User: The target is ribosomal RNA large subunit methyltransferase H from Granulosicoccus sp.

Target sequence: MQVGIYAIGRKMPGWVNHACDDYTRRLPRRWQTTVREFTQARGDNSQTILSREADALLAAIPEKAHVVMLDSSGSQWSTEELASQLNRWQQLGRNLIFLVGGAEGLHVRCGEQANEIWSLSRLTFPHPLARVILLEQLYRAQSLNDNHPYHRG

Starting nanobody, numbered sequentially along the chain: QVQLVESGGGVVQTGDSLMLSCTVSGHIEDIRFLGWFRQTPRKQREFVAAIMLGVGKEIYGNSVKGRFTVSRDNAKNMVYLRMNSLKPEDTAVYFCAVLVSRSDRKEPGPLGFYWGQGTQVTVSS

Predicted starting complex, target first:
Amino acid sequence: MQVGIYAIGRKMPGWVNHACDDYTRRLPRRWQTTVREFTQARGDNSQTILSREADALLAAIPEKAHVVMLDSSGSQWSTEELASQLNRWQQLGRNLIFLVGGAEGLHVRCGEQANEIWSLSRLTFPHPLARVILLEQLYRAQSLNDNHPYHRG
Amino acid sequence: QVQLVESGGGVVQTGDSLMLSCTVSGHIEDIRFLGWFRQTPRKQREFVAAIMLGVGKEIYGNSVKGRFTVSRDNAKNMVYLRMNSLKPEDTAVYFCAVLVSRSDRKEPGPLGFYWGQGTQVTVSS
């Protein structure tokens, strides 16, 4: 299983990049986890912006990938539930792709292509933090599956 | 309910040092992120410094690296920001921020991102 994080937004603050790199190095090397940045689209309104971003994201998804969309409307999972999902995803033998929107979220077409929709939090936070939280949550869930002390702390 | 209380802000001179502190309290099961952001009028919040718990790594914004130090007291659920060699450009409202799992028994551990009310730091020329 190879893991891709497709995130809207380039030129993130340095701390975002450092945190993402640190968690990525701690994930299983066989996942070859990468963060792929997509340019925030321009447009006259939110729907045009979101539609253009969806075009770029969806075109980049490999064939037969398992797609998880991050959205506030999605399922909220405990660490234990995420660990179970992660085991299931690893057994599918597909590329695992997470879609991370910008400040205005993701177009509905992304949800239509997604196999799951997952909510990291119902609370408002700076959108650059979403990719850091995602990577931390994946590491915490994998630590639980491996019985590594990280998930307890 | 999770609460953050900042303290230590004030008016200082260029070159001075100042220490901010933040107490995290409430129904907390687990803390993932403890950090500081700052905001000036007409700008979005800028990241200052944080501790990513679990990996134990301190992370700094480029504009403060080498001058500011973030630290925590695990026993007290406190995070500190020591600010050295302060410049007028460091004038801002400083916000403590945390990412936590709540101890609410009806919710199976959803993450929540919480902000303090902020503390003003003013650096005079």

Expert: All structures and binding effects discussed here are computed predictions, not measurements.

User: Does P108V, in the binder's CDR3, make it stick better to the target?

Expert: No, predicted binding stays roughly where it was. Neither version has a reliable placement on the target, so there are no contacts to compare. The starting design remains the running best.

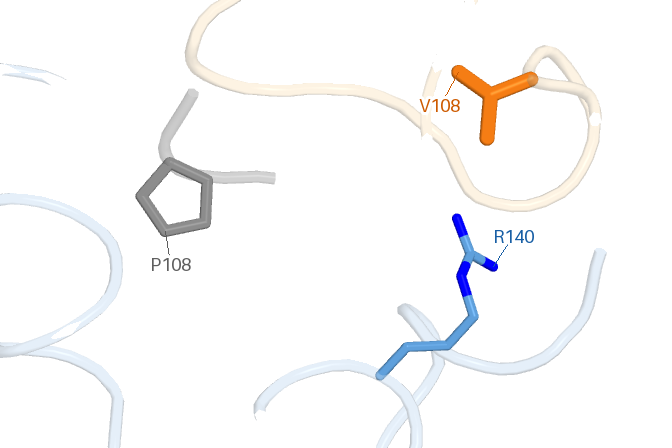
P108V near target R140, with the old binder laid onto the new pose, the old side chain gray, the new one orange and the target blue. Throughout, dashed lines are the polar contacts of just the one model drawn; the discussion ignores those that don't recur across predictions.

User: Determine whether binding rises after F113Y in CDR3.

Expert: No, it is predicted to fall. Tyrosine adds a hydroxyl to the ring, but with both poses uncertain, the cause is unclear.

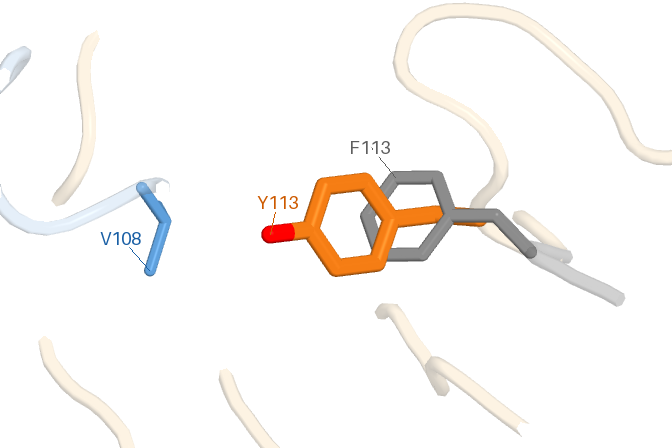
F113Y near target V108, with the old binder laid onto the new pose.

User: Does R32L in CDR1 impair binding?

Expert: No, modelled binding is about the same, and the substitution is not kept. It removes a positive charge, but neither version docks convincingly.

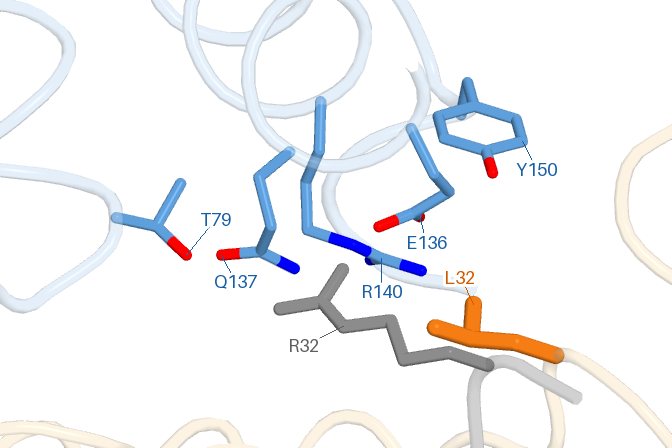
R32L with target T79, E136, Q137, R140 and Y150.

User: Does I31S, next door, favor or disfavor binding?

Expert: It disfavors predicted binding. A hydrophobic side chain becomes small and polar, with no dependable contacts to explain the loss.

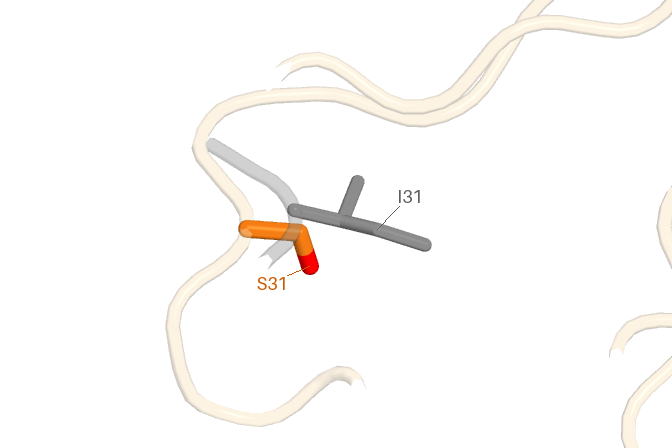
I31S, with no target residue close enough to draw.

User: Can you tell me whether G112A in CDR3 damages the interface?

Expert: No, binding is expected to hold, without improving. The pose stays unresolved with the extra methyl group, and glycine is retained.

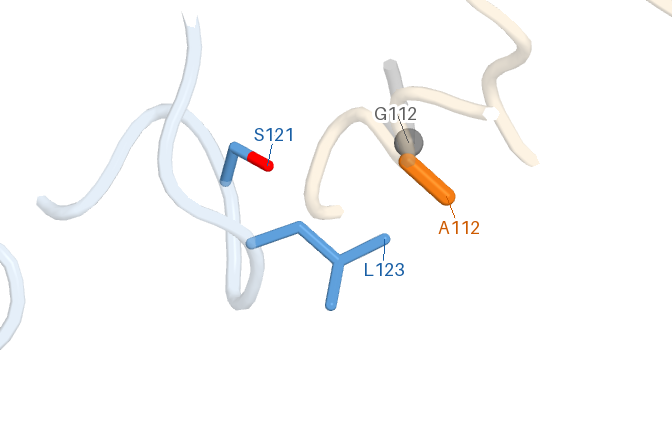
G112A with target S121 and L123.

User: Does the CDR3 mutant L99S enhance binding?

Expert: No, it reduces computed binding. Serine offers less hydrophobic surface, though neither model is firm enough to show whether that is why.

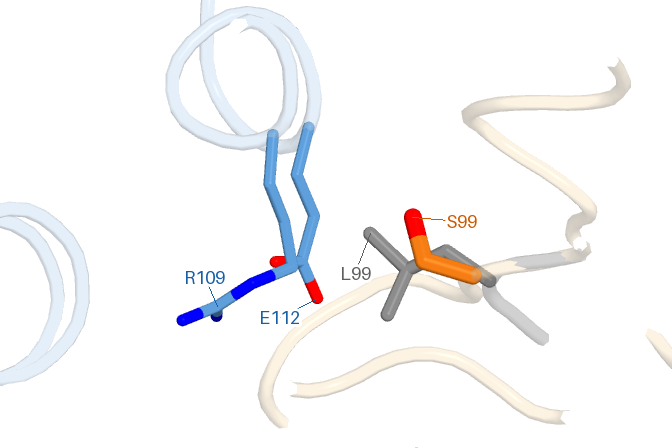
L99S near target R109 and E112, with the old binder laid onto the new pose.

User: Back in CDR1, does I31R make the binder stick better?

Expert: No, it makes predicted binding worse, again without a trustworthy pose. Both serine and arginine lose to isoleucine, so this position may prefer a hydrophobic residue.

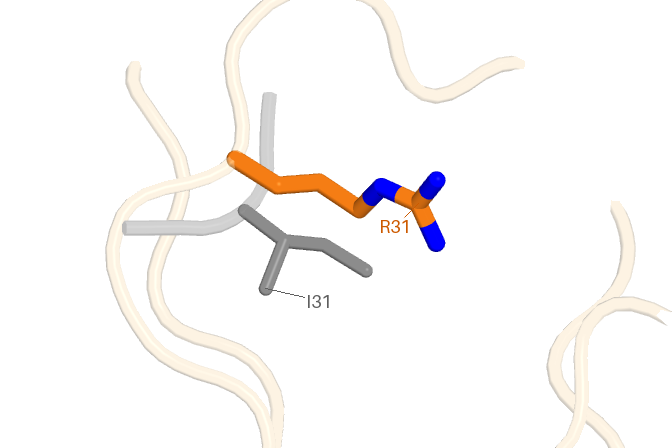
I31R, with no target residue near enough to show.

User: Does binding rise after P110L in CDR3?

Expert: Yes, it is predicted to rise. The binder now takes a well-defined position, with its L110 against target Q76. Leucine's longer reach may supply that contact, or removing proline may let the loop settle differently. This mutant becomes the running best.

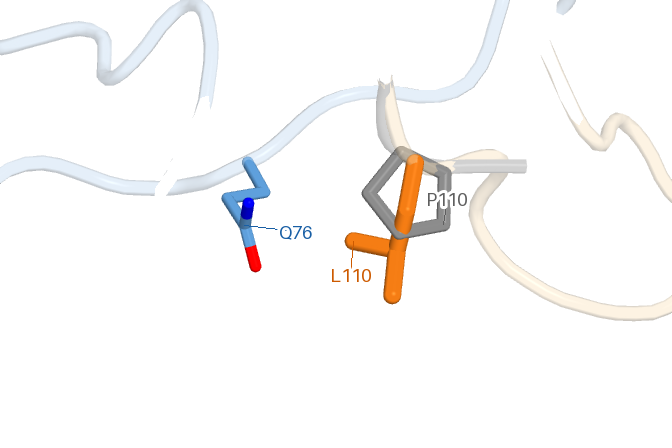
P110L with target Q76.

User: With P110L in place, does P108R impair binding?

Expert: No, predicted binding is left intact. Proline and arginine alike only graze target S78, suggesting that this CDR3 position is peripheral, which fits the neutral result for valine. The running best keeps P108.

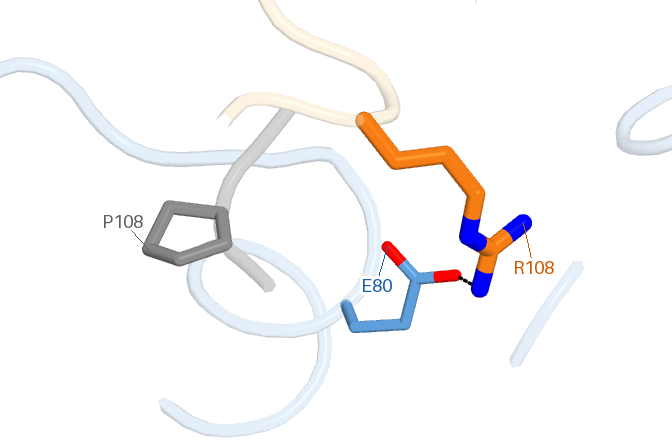
P108R near target E80, with the old binder laid onto the new pose.

User: Comment on whether R32K in CDR1 favors or disfavors binding.

Expert: It disfavors binding in the prediction. In the running best, binder R32 forms a salt bridge with target E136, hydrogen-bonds to target Y150 and lies against target R140 despite their like charges. With lysine, the pose becomes uncertain. Charge alone seems insufficient, perhaps because arginine's broad guanidinium group can reach several partners. The neutral R32L result came before there was a settled interface to lose.

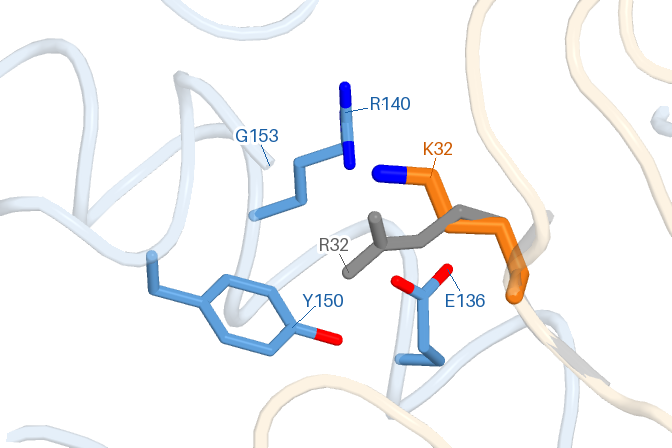
R32K laid onto the earlier design's pose, with target E136, R140, Y150 and G153.

User: Does F113A in CDR3 damage the interface?

Expert: Yes, binding is expected to suffer. Binder F113 rests against target F125, P126 and L129, whereas the alanine mutant cannot be placed reliably. The ring probably covers this hydrophobic patch as a methyl group cannot. Tyrosine also did worse in the starting design, so aromatic character alone may not suffice.

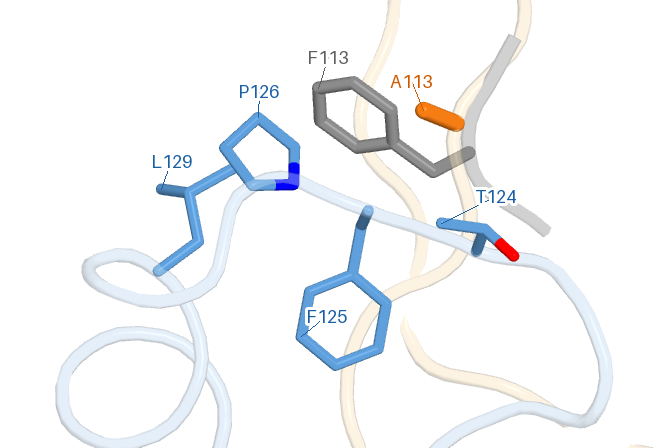
F113A laid onto the earlier design's pose, with target T124, F125, P126 and L129.

User: Does S101A, also in CDR3, enhance binding?

Expert: No, it reduces modelled binding and leaves the pose in doubt. Binder S101 only brushes target T79, which hardly explains the loss. Its hydroxyl might help shape the loop.

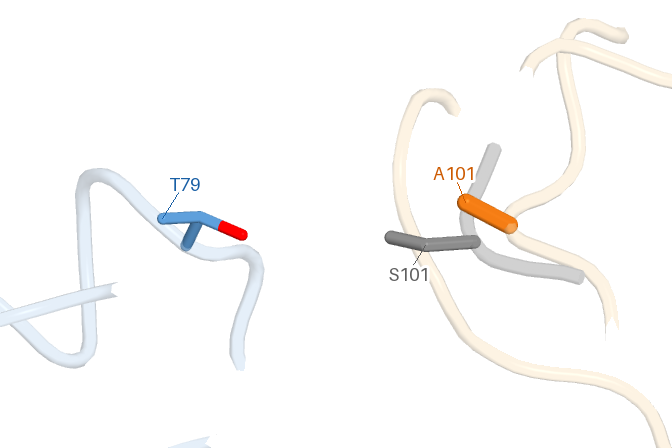
S101A with target T79.

User: Does G109L, in the same loop, help the binder stick?

Expert: No, predicted binding worsens. Binder G109 makes marginal contact with target S78, and the leucine mutant has no clear docking position. There may be too little room for a large side chain, or the loop may need glycine's backbone freedom.

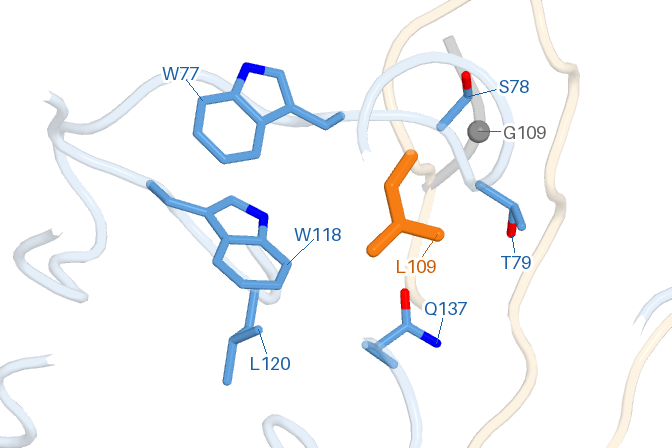
G109L laid onto the earlier design's pose, with target W77, S78, T79, W118, L120 and Q137.

User: Determine whether binding rises after G54S in CDR2.

Expert: Yes, predicted binding rises by a large margin. Binder G54 scarcely reaches target Y150, whereas serine sits against target E136, Y139 and R140 and hydrogen-bonds to both charged residues. A small hydroxyl-bearing side chain appears well suited to this polar spot.

Nearby, binder M52 gains contact with target A19, and binder V55 with target Y139, so the benefit may be spread across the loop. Binder K57 also comes close to the like charge of target R26. The running best now carries P110L and G54S.

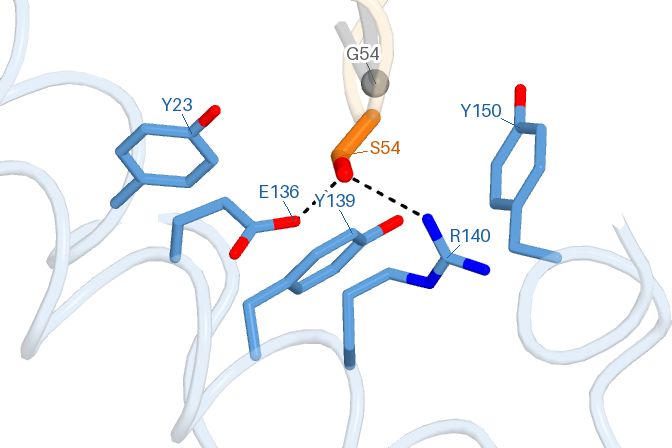
G54S with target Y23, E136, Y139, R140 and Y150.

User: Does K57L in CDR2 impair binding?

Expert: No, it improves computed binding. Binder K57 has a salt bridge with target D22 but lies near target R26. Leucine gives up the bridge and nestles against target A19 and D22. Relief from repulsion and added nonpolar contact plausibly outweigh the lost ion pair.

Its neighbors adjust too. Binder M52 leaves target A19 for V132 and E136, and binder S54 trades its hydrogen bonds with target E136 and R140 for one with Y23, so those two bonds seem dispensable. This substitution is carried forward.

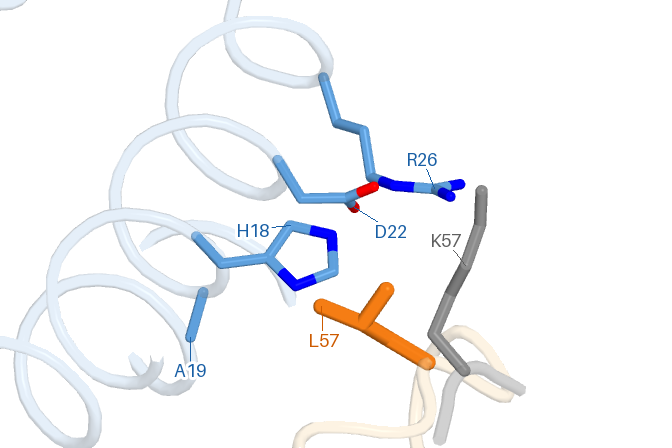
K57L with target H18, A19, D22 and R26.

User: Which design is best overall?

Expert: The one combining G54S, K57L and P110L is predicted to bind far better than the start, with a confidently modelled interface.

Its sequence: QVQLVESGGGVVQTGDSLMLSCTVSGHIEDIRFLGWFRQTPRKQREFVAAIMLSVGLEIYGNSVKGRFTVSRDNAKNMVYLRMNSLKPEDTAVYFCAVLVSRSDRKEPGLLGFYWGQGTQVTVSS

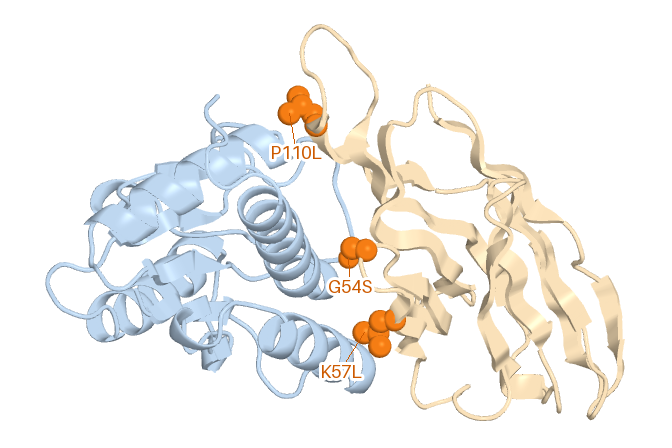
The whole final complex, with the target pale blue, the binder pale orange and the G54S, K57L and P110L side chains as orange spheres.

User: What does this target want from a binder?

Expert: The predictions favor broad hydrophobic contact beside a few polar anchors. In CDR3, they favor leucine at 110 against target Q76 and W77, and phenylalanine at 113 on target F125, P126 and L129. Binder L99 meets target I133, and the backbone of binder L111 hydrogen-bonds to target S121.

In CDR2, they favor a small polar serine at 54 and leucine over lysine at 57. Binder M52, V55 and I59 add packing against the target's helices, while framework F37 and W115 meet target P126 and framework F47 meets target W15, though no mutant tests these.

In CDR1, they favor arginine at 32, paired with target E136, alongside an untested salt bridge from binder D30 to target R140.

They argue against lysine at binder position 32, serine or arginine at 31, serine at 99, alanine at 101, a bulky leucine at 109, and alanine or tyrosine at 113.